A nanobody against a DUF2283 domain-containing protein

The target was a DUF2283 domain-containing protein from Actinomycetota, possibly one domain of it. Its site consisted mostly of strands, mixing aromatic, aliphatic and polar side chains.

Target sequence: MTIADITFDRVSYDADGDVLYLHVGDPTRAVDFDETPEGHGVRLDAEGHVVGLTLVSPKRLLERDGELRVTLPVPSDVPAEHLAPALV

Starting nanobody: QVQLVESGGGLVQAGGSLRLSCAASRSSESIILTGWYRQAPGKQRELVADILWKYFIFYADSVKGRFTIARDNAKNTAYLQMNSLKPEDTAVYYCNAFIVDGKAESLWGQGTQVTVSS

Computed backbone of the complex, before any changes:
Amino acid sequence: MTIADITFDRVSYDADGDVLYLHVGDPTRAVDFDETPEGHGVRLDAEGHVVGLTLVSPKRLLERDGELRVTLPVPSDVPAEHLAPALV
Amino acid sequence: QVQLVESGGGLVQAGGSLRLSCAASRSSESIILTGWYRQAPGKQRELVADILWKYFIFYADSVKGRFTIARDNAKNTAYLQMNSLKPEDTAVYYCNAFIVDGKAESLWGQGTQVTVSS
């Protein structure tokens, strides 16, 4: 599953809670956990890259809105010339 | 305000066992994800185990088969059973909880020291 150019290879859905758990590669690289403005969970590595998502009520949100919006943080170490053209 | 309190750490000989507890100061009805992280001296913090509600569990390869994570929702407590401990398991262990109760928040405990002597 690919979200914002990140390919998650560990995907688990808890239907009872309507929670989608996503991770990239080795979850042990996660050093921190934060929240998105939409109320989802984000796991970050030491460089601030997103390595995991915990999506709250994704089925309900898709049924309500036809889409699911997740605002992800951008690592502070990304070169400006690579970042500025990609900001949309 | 919810707080997380870790307990159960200490000094143990290699091959021994410890059970860590992470107690929430109020109801765990809204706890979505509970994780245990560890940070050894001079190293970065790393995720070692987590549990999504009570059904989906992850273990780091370095602890798989030796550590077991569980939740007791009636007691608002998560546990990390650590067996066959090695000196390499020496670290401060932190619990983390992702809670959604009208508002999403991420909470961390203060940490509990685990020291495994050879």

All structures and binding outcomes here, however plausible, were computed rather than measured. Numbering ran sequentially along each chain, not by an antibody scheme.

At the start, the binder's CDR1 loop lay against target Val19, Tyr21 and Phe33. CDR2 reached from target Ser12 and Asp14 to Arg43 and the helical Pro27, while CDR3 covered target Phe33, Gly39 to Gly41, Thr54 and Val56. A script made each variant by swapping binder residues in the current lead, the best design so far.

With p.Leu52Glu + p.Glu105Arg, the modelled complex seemed more loosely bound. Leu52 in CDR2 had rested on target Val19 and Tyr21, while Glu105 in CDR3 had only grazed target Glu35. The variant could not be placed reliably, so its contacts offered no explanation, and the starting design remained the current lead.

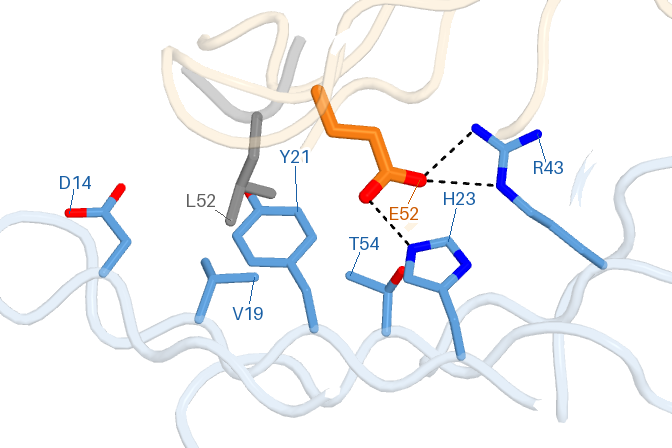
The p.Leu52Glu swap, with the old side chain gray, the new one orange and target residues, including Val19, Tyr21 and Arg43, blue. Throughout, dashed lines are the polar contacts of just the one model drawn; the text goes by what most predictions agree on, which may be fewer bonds.

Predicted binding under p.Phe58Tyr was greatly impaired. Phe58 in CDR2 had leaned on the target's helical Pro27 and Thr28. Tyrosine added only a hydroxyl, yet no dependable arrangement emerged, suggesting little tolerance for extra length or polarity at the ring's tip. The swap was dropped.

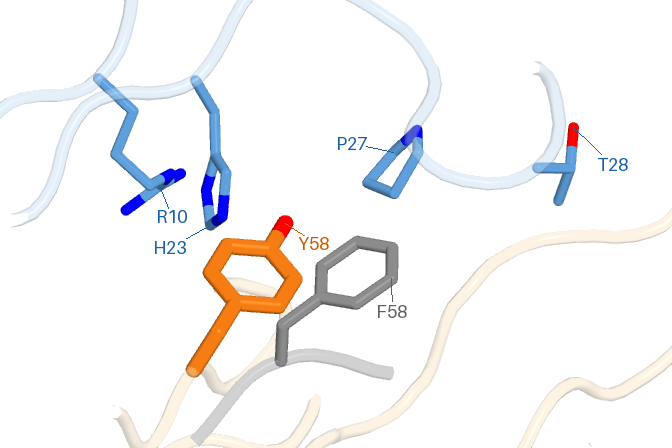
The p.Phe58Tyr swap beside target Arg10, His23, Pro27 and Thr28.

Under p.Phe56Val + p.Phe98Trp, computed affinity moved sharply downward. Phe56 in CDR2 had covered target Ser12 to Asp14, and Phe98 in CDR3 had nestled among target Phe33, His40, Gly41, Thr54 and Val56. Removing one ring or enlarging the other could have spoiled the fit, but the structure was uncertain. Neither swap was kept.

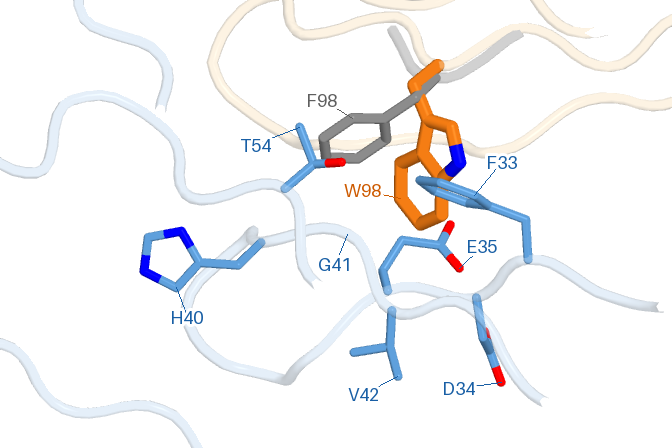
The p.Phe98Trp swap, laid onto the earlier design's pose, near target Phe33, His40, Gly41 and Thr54.

The p.Leu33Glu + p.Tyr55Gly variant was predicted to bind far less strongly. Leu33 in CDR1 had touched the rings of target Tyr21 and Phe33, whereas Tyr55 in CDR2 had just brushed target Asp14 and Asp16. A charge among aromatic rings, or a loop loosened by glycine, might have been responsible. The variant gave no trustworthy complex and was discarded.

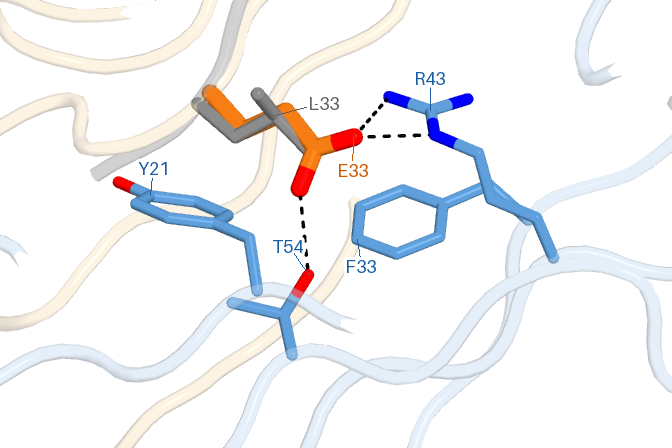
The p.Leu33Glu swap near target Tyr21, Phe33, Arg43 and Thr54.

With p.Trp53Ser, the modelled complex seemed more tightly bound. The CDR2 tryptophan had lain against target Gly17, and the serine only skimmed target Asp14. Since no substantial contact was gained, the benefit may have come from removing an awkwardly bulky ring. This variant became the current lead.

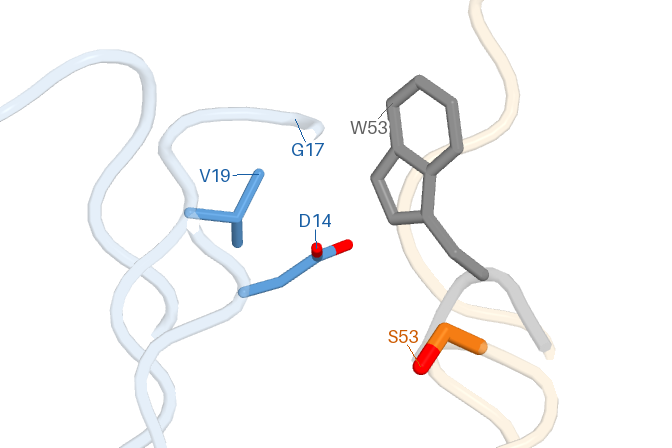
The p.Trp53Ser swap near target Asp14, Gly17 and Val19.

Predicted binding under p.Leu52Glu + p.Ser53His was improved, and both swaps were carried forward. Binder Glu52 gave up leucine's contact with target Val19 but stayed against target Tyr21, adding a backbone hydrogen bond to it, a hydrogen bond to target His23 and a salt bridge with target Arg43. Binder His53 hydrogen-bonded to target Ser12 and lay on target Asp14 and Tyr21. This patch apparently welcomed polar partners, though neither swap earned sole credit. Glutamate had fared worse alongside binder Trp53 and Arg105, so context seemed to matter.

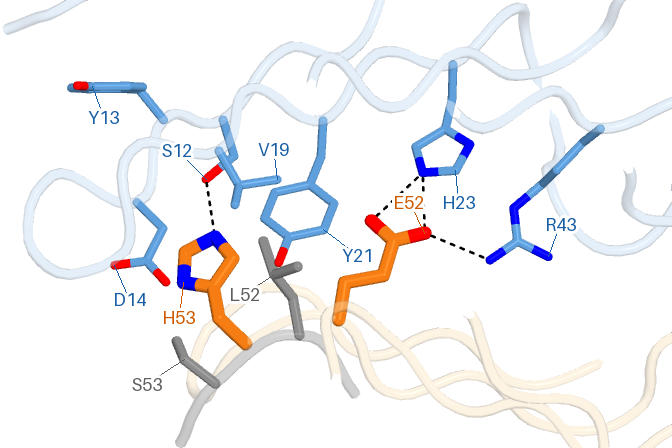
The p.Leu52Glu + p.Ser53His swaps among target Ser12, Asp14, Tyr21, His23 and Arg43.

Under p.Leu33Asn + p.Phe56Ile + p.Phe58Glu + p.Asn96Arg, computed affinity fell steeply. Binder Leu33 and CDR3's Asn96 had both touched target Phe33, while binder Phe56 and Phe58 had shared target Arg10 and His23. Losing so much nonpolar surface was a plausible cause, but no reliable structure resulted. The set was rejected.

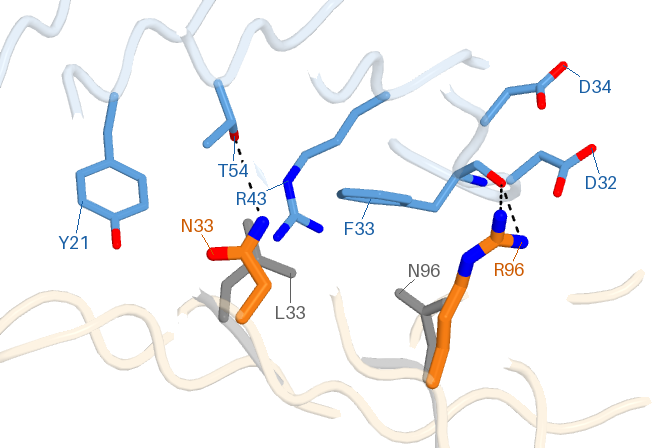
The p.Leu33Asn + p.Asn96Arg swaps near target Tyr21, Asp32, Phe33 and Arg43.

The p.Glu52Asp + p.Phe56Ile + p.Phe58Tyr + p.Asn96Asp variant was expected to bind much less strongly and was set aside. Its placement was unresolved. The shorter binder Asp52 may have struggled to reach target His23 and Arg43, but both CDR2 rings beside target Arg10 had also changed, and a charge had replaced the amide beside target Phe33.

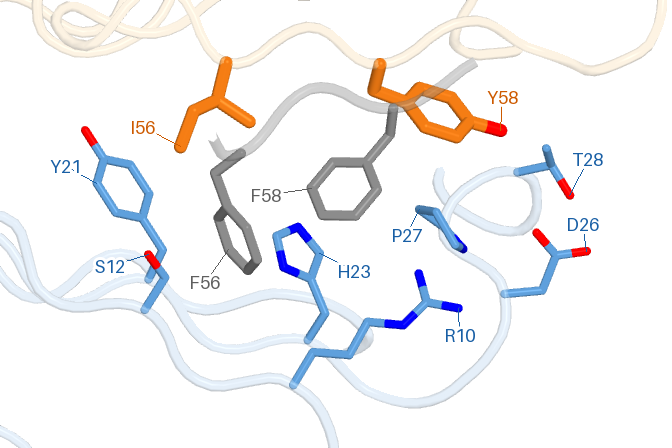
The p.Phe56Ile + p.Phe58Tyr swaps near target Arg10, Tyr21, His23 and Pro27.

With p.Lys103Arg, the modelled complex seemed far more loosely bound, and the lead stood. Neither side chain at this CDR3 position held a lasting contact with the target. Elsewhere, framework Leu47 lost its backbone hydrogen bond with target Ala30, and framework Gln44 left target Val31. Nothing at the swapped position explained so large a drop.

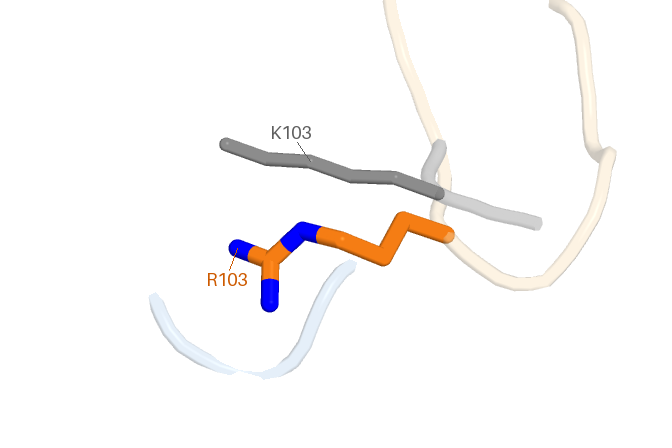
The p.Lys103Arg swap, with no target residue close enough to draw.

Predicted binding under p.Phe58Tyr, now tried with the remodelled CDR2, was again severely impaired. The phenylalanine had touched target Arg10, His23 and Pro27, of which tyrosine kept only Pro27. Hydrogen bonds from binder Glu52 to target Tyr21 and from binder His53 to target Ser12 also vanished, as though the hydroxyl had displaced the loop. Phenylalanine stayed.

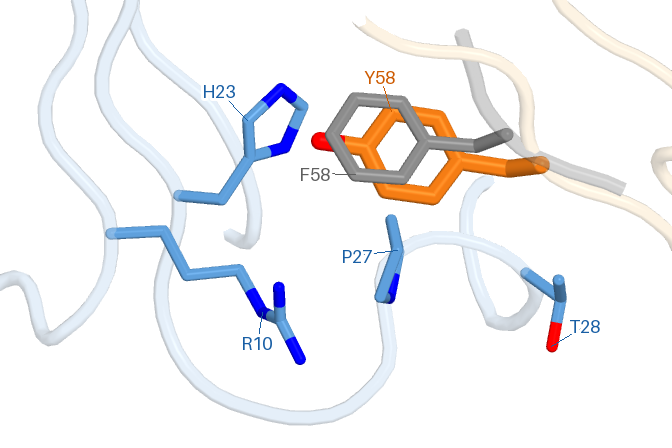
The p.Phe58Tyr swap with target Arg10, His23, Pro27 and Thr28.

Under p.Phe58Asp, computed affinity moved far downward. Aspartate formed a salt bridge with target Arg10 and still touched target Pro27, but left target His23, and the framework's backbone hydrogen bond to target Ala30 was lost. A new charge pair apparently could not replace the ring, and the swap was dropped.

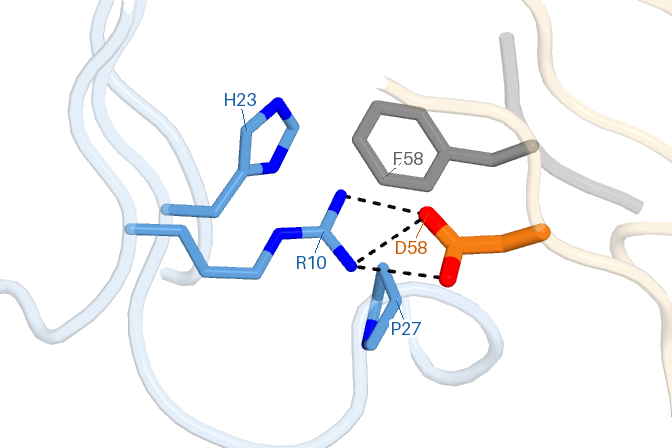
The p.Phe58Asp swap beside target Arg10, His23 and Pro27.

The p.Glu52Asp + p.Phe58Leu variant was predicted to bind far less strongly and was not kept. Both swaps preserved chemical character, yet no convincing complex formed. Glutamate's reach toward target His23 and Arg43, phenylalanine's flat face against target Pro27, or both may have been needed.

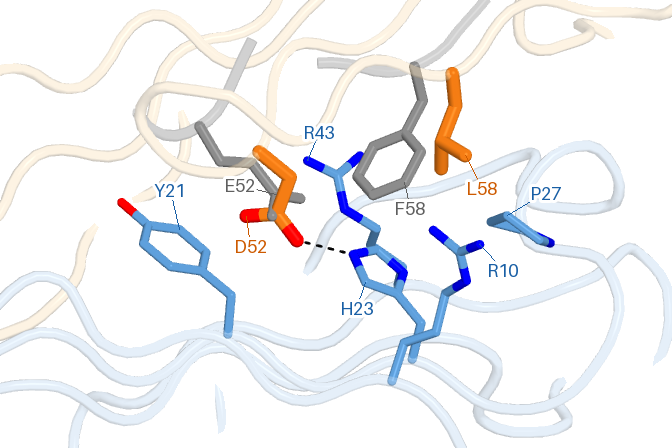
The p.Glu52Asp + p.Phe58Leu swaps near target Tyr21, His23, Pro27 and Arg43.

With p.Phe98Tyr + p.Ala104Thr, the modelled complex seemed much looser. Both CDR3 residues had sat against target glycines, Phe98 on Gly41 and Ala104 on Gly39. Such close approaches to the backbone may have left little room for larger side chains, although the new geometry was uncertain. The lead was unchanged.

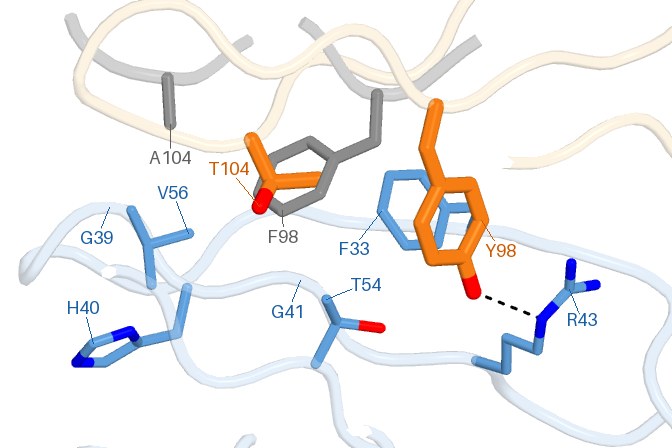
The p.Phe98Tyr + p.Ala104Thr swaps near target Phe33, Gly39, Gly41 and Val56.

Predicted binding under p.Ile32Leu + p.Phe98Tyr was greatly impaired. Ile32 in CDR1 had rested on target Val19 and Tyr21. This variant also lacked a credible placement and was discarded. Suspicion fell on the hydroxyl of binder Tyr98, though that swap had not been tested alone.

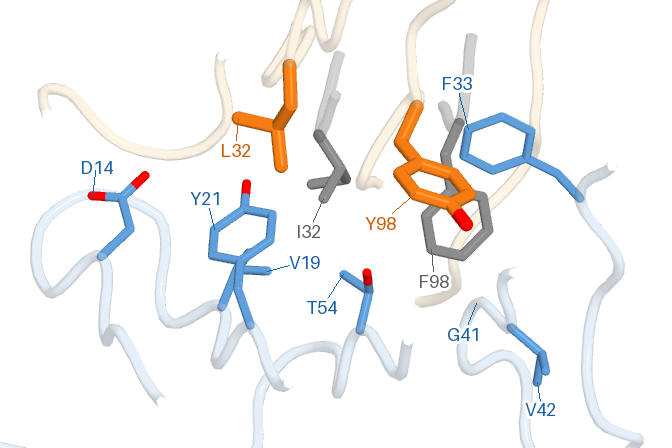
The p.Ile32Leu + p.Phe98Tyr swaps near target Val19, Tyr21, Phe33 and Gly41.

Under p.His53Ser + p.Lys54Asn + p.Ala104Pro + p.Glu105Arg, computed affinity moved upward, and all four swaps entered the current lead. In CDR2, Lys54 had lacked a stable partner, but Asn54 took over the histidine's role, hydrogen-bonding to target Ser12 and lying on target Asp14 and Tyr21. Binder Ser53 hydrogen-bonded to those last two residues. In CDR3, Pro104 kept target Gly39 and added target Val56, perhaps also stiffening the loop, while Arg105, like the glutamate before it, only grazed target Glu35. Either loop could have supplied the gain.

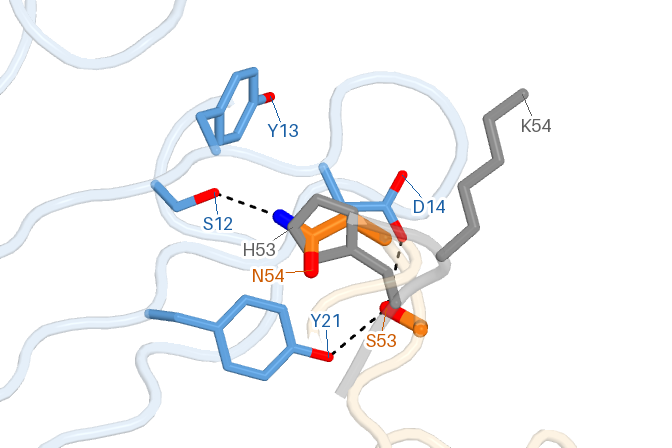
The p.His53Ser + p.Lys54Asn swaps beside target Ser12, Tyr13, Asp14 and Tyr21.

The p.Ile32Pro + p.Phe56Tyr variant was expected to bind far less strongly. Binder Pro32 kept target Val19 and the backbone hydrogen bond to target Tyr21, but lost isoleucine's packing against target Tyr21 and Val56. Binder Tyr56 hydrogen-bonded to target Arg10, which phenylalanine had only brushed. The lost packing may have outweighed the new bond, and both swaps were dropped.

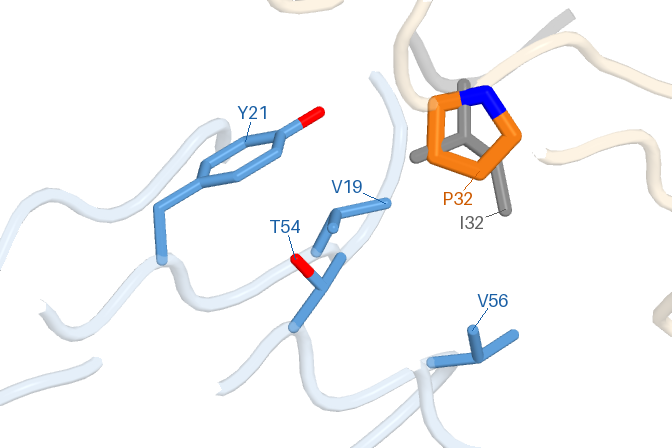
The p.Ile32Pro swap among target Val19, Tyr21, Thr54 and Val56.

With p.Lys103Arg + p.Ser106Asn, the modelled complex seemed more tightly bound, and the variant became the current lead. Asn106 in CDR3 kept serine's packing on target Phe33 and its hydrogen bond to that residue's backbone, but lost target Asp34 and Glu35. Binder Tyr37, Asn96 and Phe98 gained contacts with target Asp32, Phe33 and Glu35, respectively, suggesting that the interface had resettled. Binder Arg103, unfavorable alone in an earlier lead, still had no steady partner, so its contribution was unclear.

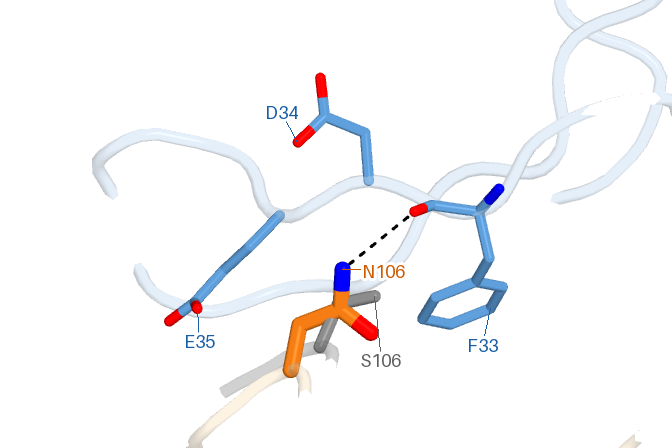
The p.Ser106Asn swap beside target Phe33, Asp34 and Glu35.

Predicted binding under p.Asn54Ser + p.Phe58Tyr was heavily impaired, and the pair was rejected. Binder Ser54 lost asparagine's hold on target Ser12, Asp14 and Tyr21, and neighboring Ser53 lost its hydrogen bond to target Asp14. Binder Tyr58 again kept target Pro27 but not His23. Since tyrosine alone had already been damaging, the serine's cost could not be separated.

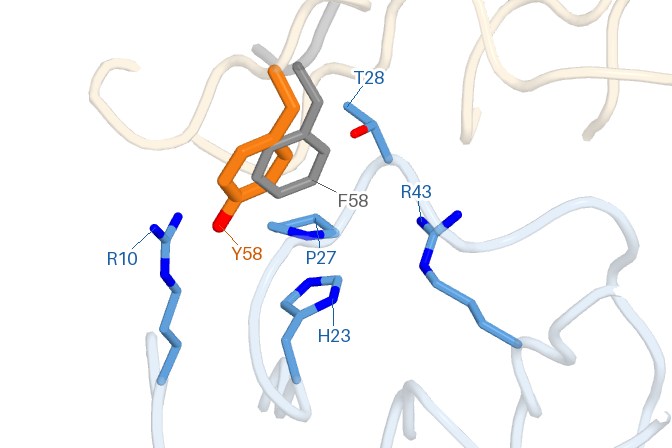
The p.Phe58Tyr swap near target Arg10, His23, Pro27 and Arg43.

Under p.Phe58Trp + p.Asn106Gln, computed affinity dropped sharply. Both swaps enlarged binder side chains, one that had lain on target His23 and Pro27 and one that had bonded to the backbone of target Phe33. Crowding was possible, but the structure was too uncertain to tell. Neither swap was kept.

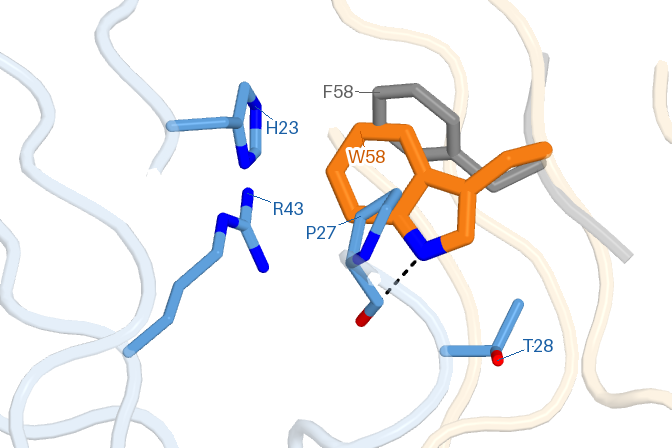
The p.Phe58Trp swap near target His23, Pro27, Thr28 and Arg43.

The best design overall carried p.Leu52Glu + p.Trp53Ser + p.Lys54Asn + p.Lys103Arg + p.Ala104Pro + p.Glu105Arg + p.Ser106Asn. It had a confidently modelled interface and was predicted to bind far better than the start.

Final nanobody: QVQLVESGGGLVQAGGSLRLSCAASRSSESIILTGWYRQAPGKQRELVADIESNYFIFYADSVKGRFTIARDNAKNTAYLQMNSLKPEDTAVYYCNAFIVDGRPRNLWGQGTQVTVSS

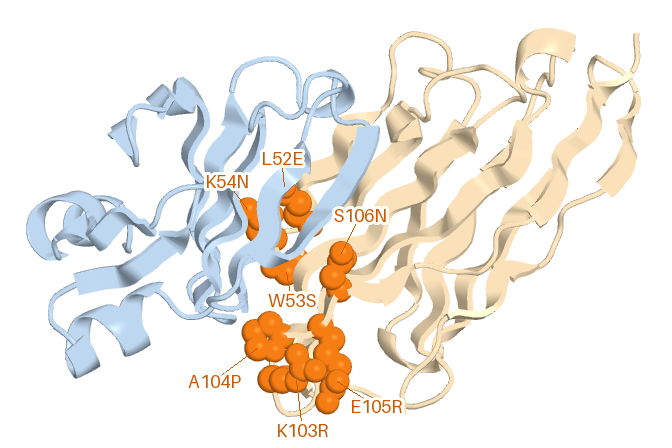
The whole final complex, with the target pale blue, the binder pale orange and side chains that differ from the start as orange spheres.

The predictions favored a binder with a polar CDR2 stretch supported by nonpolar anchors. Acidic Asp50 and Glu52 on the binder paired with target Arg43, while compact, hydrogen-bonding Ser53 and Asn54 served target Ser12, Asp14 and Tyr21. The best-supported anchor was binder Phe58, an unsubstituted ring against target His23 and Pro27. Binder Ile32, Leu33, Phe98 and Pro104 covered the surface around target Val19, Phe33 and Val56, and binder Arg45, Leu47 and Asn106 hydrogen-bonded to the target's backbone.

The predictions disfavored every variant that replaced binder Phe58, even with tyrosine. On the weaker evidence of combined swaps, they also argued against enlarging Phe98, shortening Glu52 or replacing Ile32, Leu33 or Phe56 in the binder. They favored new polar contacts mainly where these anchors stayed in place.